Client: The target is an O-methyltransferase from Bacteroidales, with this sequence: MARPHRVLELGTFSGYSALCLAEGLASEADEVHTVEIDDEAEPFIRGWFDRSPLGKRIRLHIGDAFDVVPQISTEPWDMVYIDANKRHYVGYLDMILPLMSPGGYIIADNTLWSGKVADDEALRHDPQARGVAEFNERVARDPRLETVILPLRDGLSLIRVVPA

The starting design is a 75-residue minibinder: GKRRILRKLKKILRLLENSDDEEALKEARELLDEAAKEIEEEYDKAESEKDFAKIKALKKIYVIYFIMYLDKKNN

The two are predicted to dock like this:
């Protein structure tokens, strides 16, 4: 994939990362859509976007990703960055896969989770560890997906959707 | 720090956009590996929510450029 054209970010946080994703895009027509459930953060996030020329490329959506994403997925996604609640990673995967461009990428952060995904005690008591472990297993089994884990601190999974 | 990482990421982008030759790809990969290490070092030093937000943002740019590198190397 060349530089992505339509990018979706699940989890806006401060909004600074959405501006950086927009800076990475090739064209002024390219867009970053970012979804944040915390409506109290909205004025702060929009303040950042209003003060930057890149803010014009960013579409902020406030709400639950499971409600928002189906409404805004009018065209396929070239890249989806998952940086939200780890207990929902499988749910995000199931929602996003049919919405992806062929050859597009899903990026999931913290997929090694300091080894917790292989730790039976953590899996019993930590819903986030269970969510990531189940996500990793689902991705590994799916013949439509090719996965590379980058050597960053807690694992960063690059998941390519293989064209049919 | 963080400014050095951003400068490195911008150099990676220029290499990937302006050349298809093997030497440029080799240099881009070396810089990507260096940026990854520097990003991890910044996480180790981070003390504030603002620091973590900036480092996470740099990681997201890094990912875009690493994917561009992979696509160029495979084509």
């Amino acid at each position: 994939m060349a530089r992505p054209h339509r990018v979706l970010e699940l989890g806006t946080f401060s909004g600074y990362s959405a501006l950086c994703l927009a800076e990475g895009l090739a064209s002024e027509a390219d867009e970053v859509h970012t979804v944040e459930i915390d409506d109290e953060a909205e004025p702060f996030i929009r303040g950042w976007f209003d003060r930057s020329p890149l803010g014009k490329r960013i579409r902020l959506h406030i709400g639950d990703a499971f409600d928002v994403v189906p409404q805004i997925s009018t065209e396929p996604w070239d890249m989806v960055y998952i940086d939200a609640n780890k207990r929902h990673y499988v749910g995000y995967l199931d929602m996003i896969l049919p919405l992806m461009s062929p050859g597009g990428y899903i990026i999931a952060d913290n997929t090694l989770w300091s080894g917790k995904v292989a730790d039976d005690e953590a899996l019993r008591h930590d819903p986030q560890a269970r969510g990531v472990a189940e996500f990793n297993e689902r991705v590994a089994r799916d013949p439509r997906l090719e996965t590379v884990i980058l050597p960053l601190r807690d694992g960063l999974s690059l998941i390519r959707v293989v064209p049919a | 720090g963080k400014r050095r990482i951003l400068r490195k990421l911008k150099k990676i982008l220029r290499l990937l956009e302006n050349s298809d030759d093997e030497e440029a790809l080799k240099e881009a990969r070396e810089l990507l590996d260096e940026a990854a290490k520097e990003i991890e070092e910044e996480y180790d030093k981070a003390e504030s929510e603002k620091d973590f937000a900036k480092i996470k943002a740099l990681k997201k740019i890094y990912v875009i450029y690493f994917i561009m590198y992979l696509d160029k190397k495979n084509n």

How does it sit?

Consultant: All structures and binding outcomes here come from computational prediction, not measurement. Binder helix 3 makes most of the contact. Its K56, K59 and K60 pair with the target's acidic E9, D83 and D109, while A57 and I61 through I67 lie against a largely nonpolar surface. Helix 2 meets target L152 and R153, and helix 1 forms salt bridges with target R3 and E23. This design is our initial reference.

Client: What happens with E17R and Y43F?

Consultant: The pair is predicted to weaken binding. In the reference, binder E17 pairs with target R3, and binder Y43 rests against target R153. The changes reverse a charge and remove a hydroxyl, but the variant has no reliable placement, so its contacts cannot show which matters.

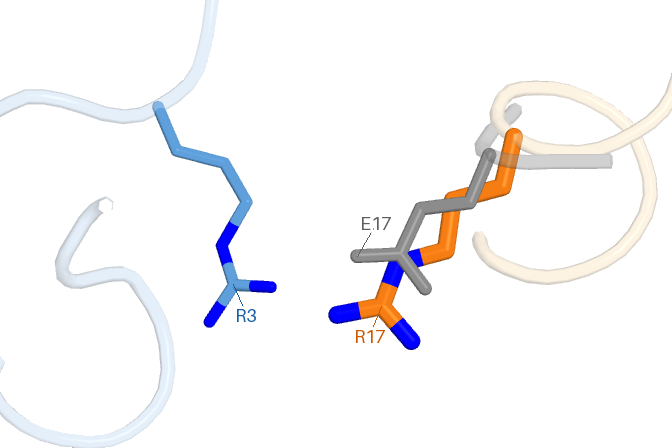
Close-up of E17R near target R3, with the old side chain gray, the new one orange and target residues blue. Only one of the repeated predictions is pictured each time, with dashes for its possible hydrogen bonds; a bond that most other predictions lack is treated as absent in the text.

Client: What about I61M with I67V?

Consultant: Affinity is expected to stay about the same, so the reference stands. Binder residue 61 shifts from target C20 to E23. The shorter V67 keeps target Y105 and gains M79 but gives up I107 and L158. These gains and losses may cancel.

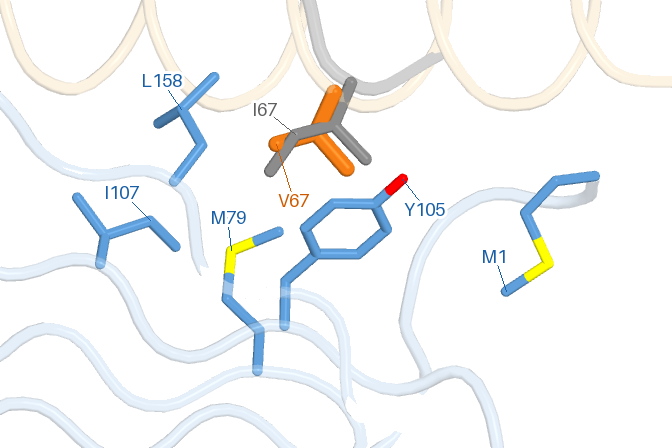
Close-up of I67V with target M79, Y105, I107 and L158.

Client: And A36F with E49M?

Consultant: They are computed to be neutral and are not kept. Binder A36 only grazes target L152, whereas F36 lies against P151 and L152. M49 reaches target F13, where E49 has no lasting contact. Added nonpolar contact evidently does not guarantee a gain.

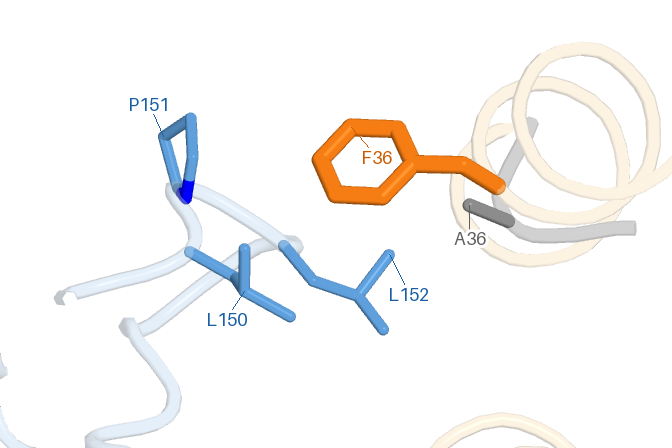
Close-up of A36F with target L150, P151 and L152.

Client: Suppose helix 3 takes I64N and Y65Q.

Consultant: Predicted binding is essentially unchanged, and the reference stays. Binder N64 loses target L21, keeps M79 and hydrogen bonds to Y81, while Q65 lets go of target G24. The hydrogen bond, plus a new salt bridge from binder E40 to target R153, may offset the lost packing.

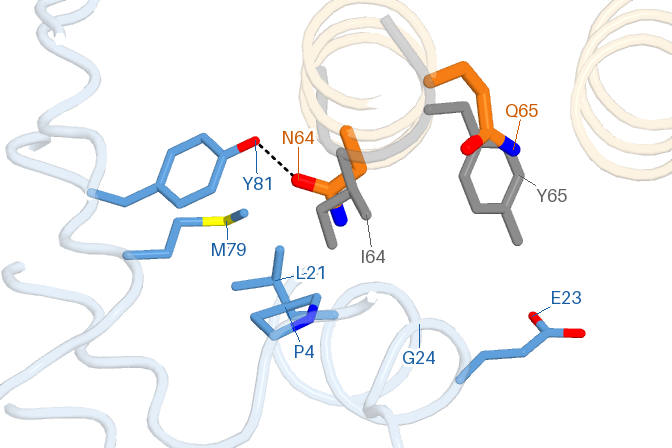
Close-up of I64N and Y65Q with target L21, G24, M79 and Y81.

Client: How do D44M and F66L fare?

Consultant: They are expected to reduce affinity. Methionine cannot reproduce binder D44's salt bridge with target R153, and leucine offers less surface than F66 to target L150 and L158. Either could be responsible, and the variant's position on the target is uncertain.

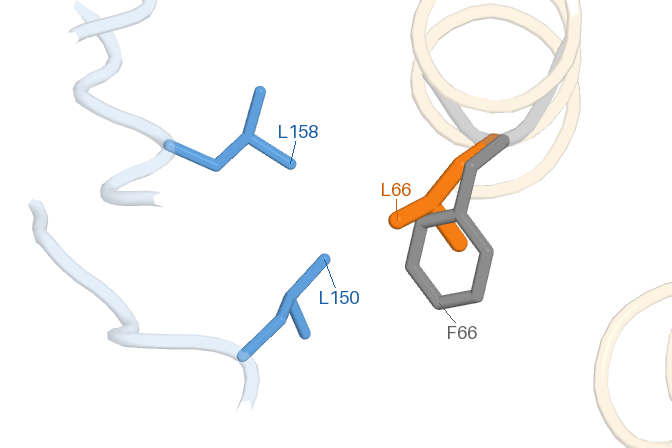
Close-up of F66L with target L150 and L158.

Client: What if I61M is paired with I64M?

Consultant: This variant is predicted to strengthen binding and becomes the reference. Binder M61 keeps target C20 and adds E23, while M64 keeps target L21 and M79 and adds G24. Long, flexible methionines may follow this surface better than branched isoleucines. I61M brings no gain alongside I67V, which hints at I64M without isolating it.

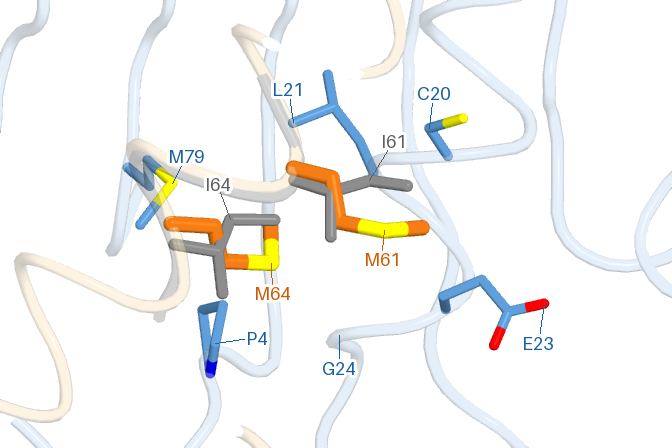
Close-up of I64M and I61M with target C20, L21, E23, G24 and M79.

Client: What do Y62V and V63Y do?

Consultant: They are predicted to impair binding severely. In the reference, binder Y62 covers target L152, and V63 fits among target Y81, I107 and L156. Valine may cover too little, or tyrosine may crowd that space. With no dependable binding arrangement, both remain guesses.

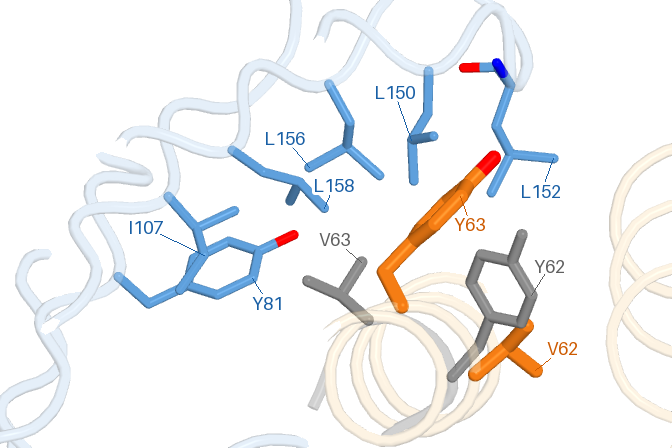
Close-up of V63Y and Y62V, laid onto the earlier design's pose, with target Y81, I107, L152 and L156.

Client: And E40D with D44Q, in helix 2?

Consultant: That combination is computed to be unfavorable. Binder D40 preserves the contact with target L152 and the hydrogen bond to the R153 backbone, but uncharged Q44 loses the salt bridge to R153. Both variants replacing D44 are predicted to suffer, suggesting its charge matters, though each has a second change.

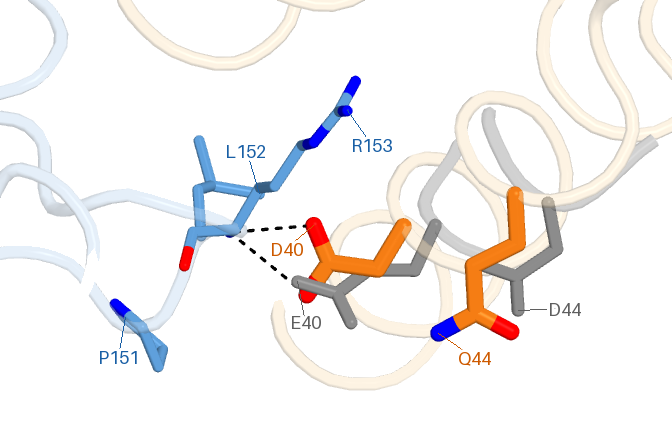
Close-up of E40D and D44Q with target P151, L152 and R153.

Client: How about K50Y and K59P?

Consultant: These are expected to reduce affinity sharply. Binder K50 only brushes target Y16, and Y50 finds no stable partner. P59 keeps target L152 but loses L156 and the lysine's salt bridge to D109. Proline also lacks the backbone hydrogen a helix needs, which may explain why binder K56 and K60 stop packing against target D83.

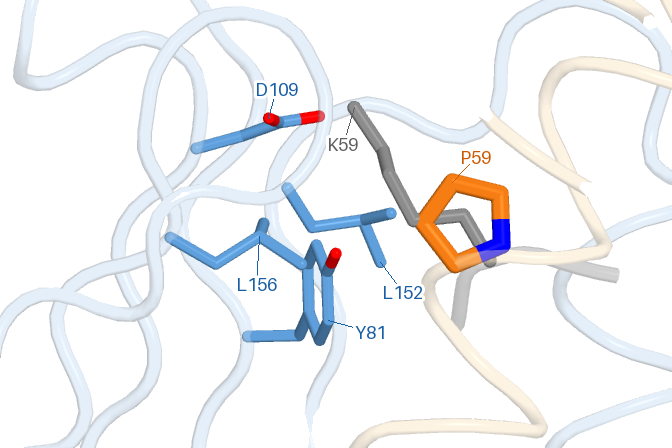
Close-up of K59P with target D109, L152 and L156.

Client: What comes of Y62Q with M68D?

Consultant: The pair is computed to be highly unfavorable. Binder Y62 lies on target L152 and M68 against target R3. Aspartate might seem suited to arginine, but the variant finds no convincing placement. Stripping nonpolar surface from helix 3 is a plausible cause.

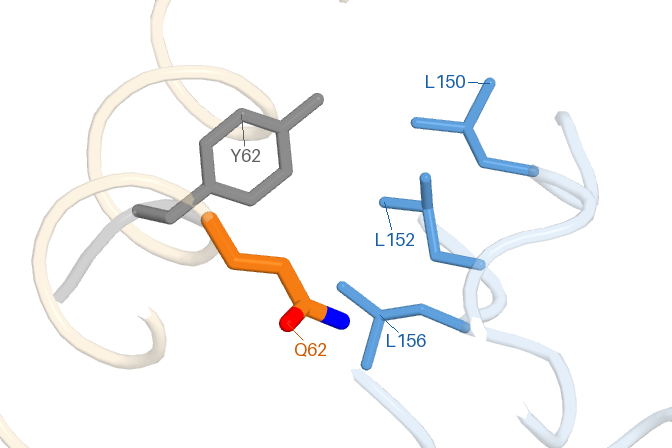
Close-up of Y62Q with target L150, L152 and L156.

Client: And K10R with E17R, in helix 1?

Consultant: Together they are predicted to improve binding, and both enter the reference. Binder K10 by now scarcely reaches target E23, whereas R10 forms a salt bridge with it. R17 trades the salt bridge with target R3 for a hydrogen bond to the backbone of target L25. Arginine's reach and broad hydrogen-bonding tip may suit both sites. Since E17R also appears in the unfavorable variant with Y43F, its effect may depend on context, or Y43F may be the liability there.

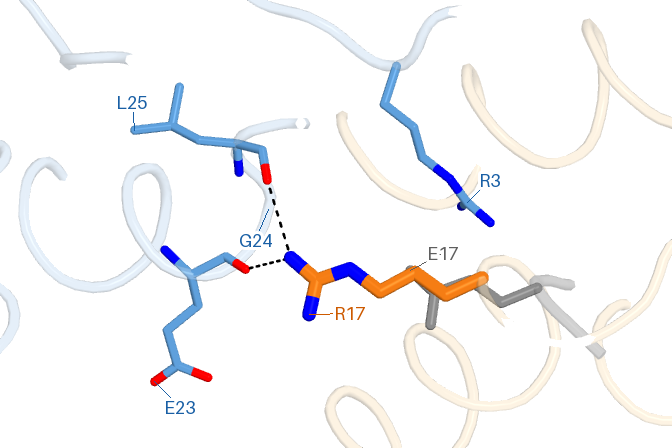
Close-up of E17R with target R3, E23, G24 and L25.

Client: What about R7N and K54M?

Consultant: They are expected to enhance affinity, so the reference takes both. Binder residue 7 has no persistent target contact either way, and residue 54 lies against target Y16 before and after. Uncharged methionine may suit that ring better, and binder V63 regains contact with target Y81, but the contacts do not clearly explain the gain.

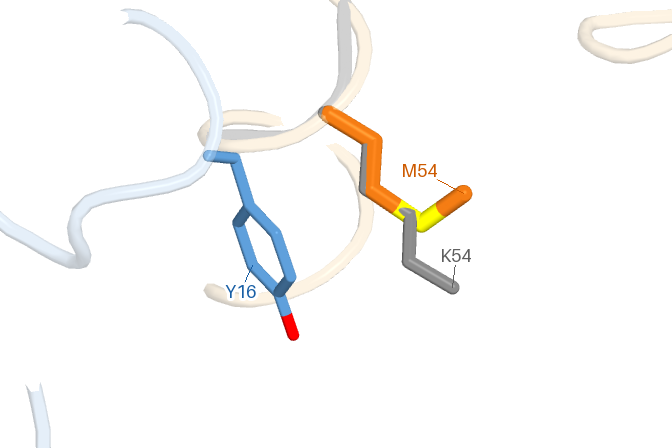
Close-up of K54M with target Y16.

Client: Suppose we make M61H and M64V.

Consultant: That is predicted to weaken binding greatly. Binder M61 rests on target C20, and M64 now spans target P4, L21, G24 and M79. Valine may be unable to cover that span, and histidine's ring may fit poorly, although no trustworthy complex emerges to check either idea.

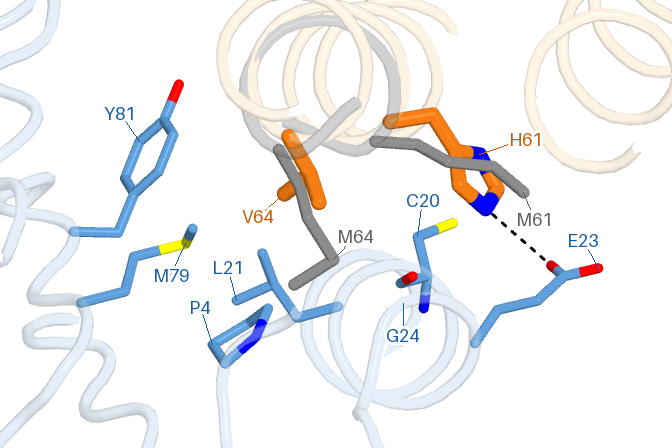
Close-up of M64V and M61H with target P4, C20, L21, G24 and M79.

Client: How do Y62W and M68I compare?

Consultant: Affinity is expected to hold steady, and neither is adopted. Binder W62 covers target L150 and L152 just as Y62 does, while I68 keeps target P4 but loses G24. Both preserve nonpolar bulk, which may be why they are tolerated.

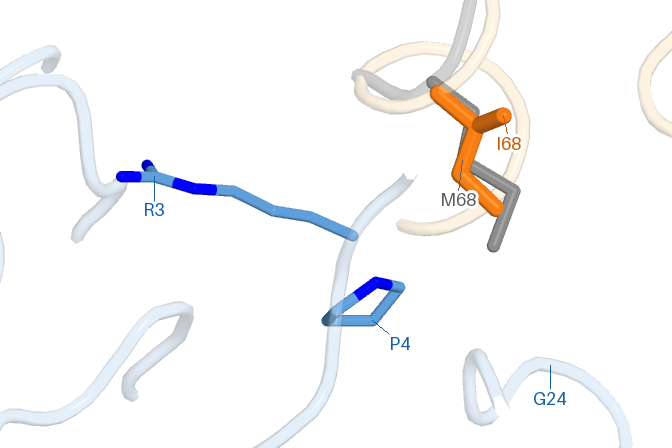
Close-up of M68I with target R3, P4 and G24.

Client: And L13V with Y43H?

Consultant: The prediction is that they impair binding. Binder V13 loses leucine's faint contact with target E23 and G24, and H43 hydrogen bonds to target R153 instead of packing against it. Binder R17 also loses target L25, and M54 loses Y16. The new bond apparently does not make up for these losses.

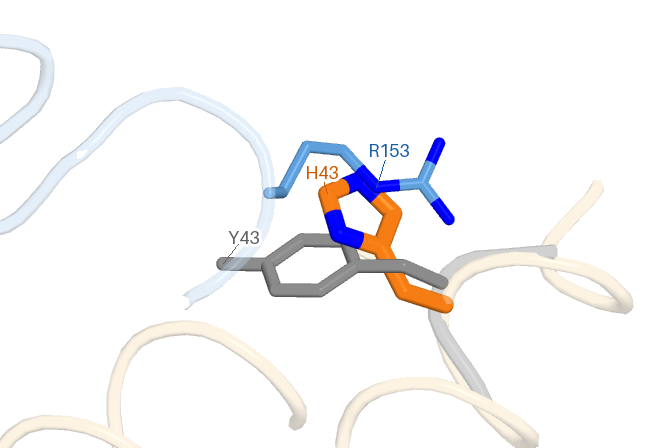
Close-up of Y43H with target R153.

Client: What if Y62W comes with M61A?

Consultant: The variant is computed to be roughly neutral, leaving the reference in place. Binder W62 again covers target L150 and L152, while A61 only skims target C20 and L21. Position 61 therefore seems not to need a long side chain, at least beside tryptophan.

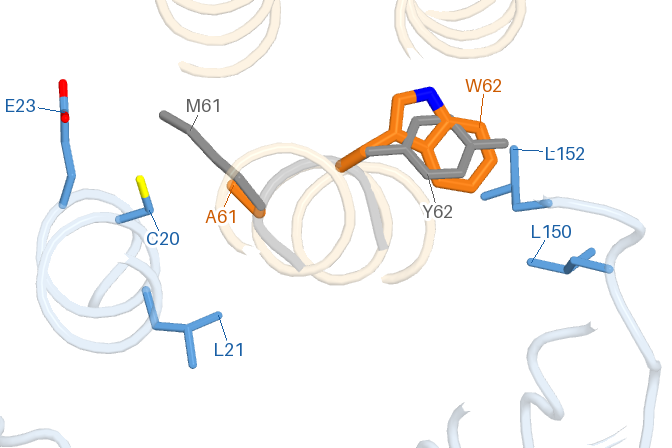
Close-up of Y62W and M61A with target C20, L21, L150 and L152.

Client: What happens with A57I and V63M?

Consultant: A large reduction in affinity is expected. Binder I57 touches target Y16, S17 and C20 as alanine does, and M63 exchanges target Y81 for L150. Binder K60 loses its hydrogen bond to target S17, and A53 leaves target F13. The extra bulk may displace helix 3, but neither change is isolated.

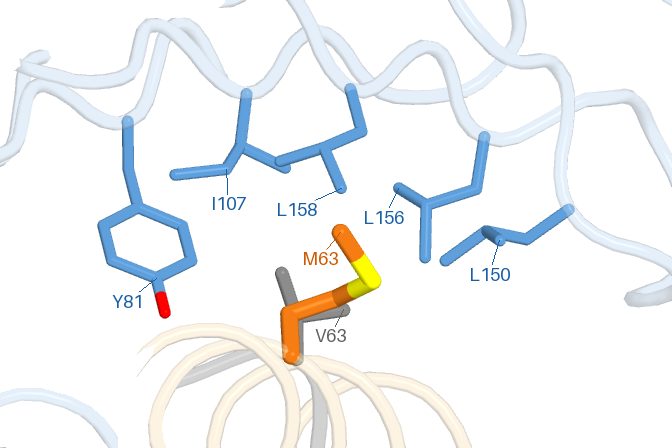
Close-up of V63M with target Y81, I107, L150, L156 and L158.

Client: And A57S with M61F?

Consultant: They are computed to be strongly unfavorable. Serine puts a hydroxyl where binder A57 nestles against target Y16, S17 and C20, and phenylalanine puts a rigid ring where M61 meets C20. Either might disturb the fit, but the modelled placement is too doubtful to tell.

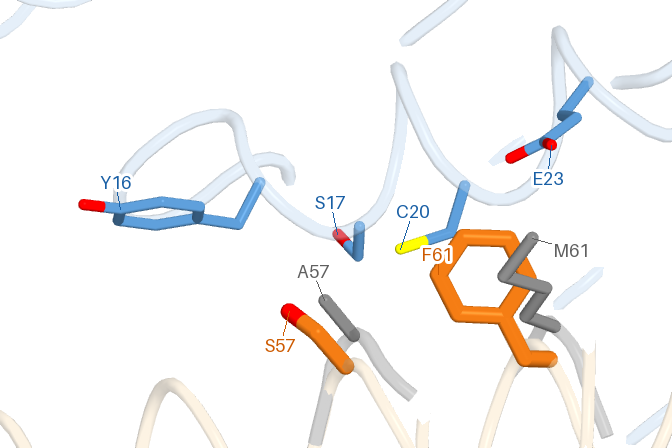
Close-up of A57S and M61F with target Y16, S17, C20 and E23.

Client: Which design comes out best overall?

Consultant: The reference carrying R7N, K10R, E17R, K54M, I61M and I64M. It is predicted to bind far more strongly than the start, with a confidently modelled interface. Its sequence is: GKRRILNKLRKILRLLRNSDDEEALKEARELLDEAAKEIEEEYDKAESEKDFAMIKALKKMYVMYFIMYLDKKNN

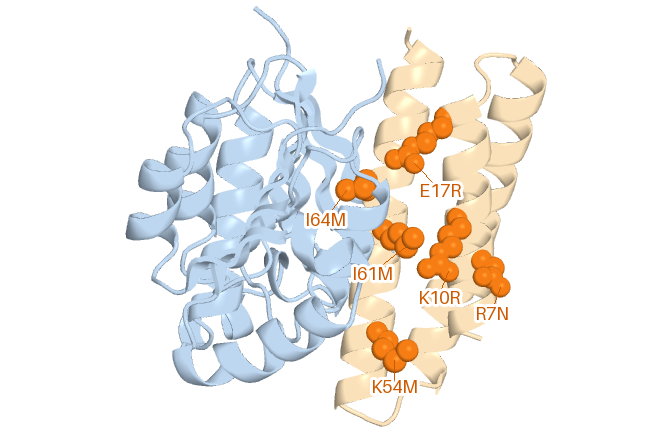
The whole final complex, with the target pale blue, the binder pale orange and side chains that differ from the start as orange spheres.

Client: So what does this target want from a binder?

Consultant: The predictions favor a helix that combines charge pairing with closely fitted nonpolar side chains. Binder K56, K59 and K60 meet target D83, D109 and E9. Small residues appear to suit binder 57, against target Y16, S17 and C20, and binder 63, among target Y81, I107 and L156. Tyrosine or tryptophan at binder 62 covers target L150 and L152, with F66 and I67 extending the nonpolar face. Methionines at binder 54, 61 and 64 belong to favorable pairs, though 61 tolerates alanine and 64 asparagine in some combinations.

On the flanks, the predictions favor binder D44 and Y43 against target R153, and arginines at binder 10 and 17 toward target E23 and the L25 backbone. They argue against proline within helix 3, enlarging 57 or 63, rings at 61, losing the aromatic at 62 and neutralizing 44. Because every variant carries two changes, these preferences remain inferences.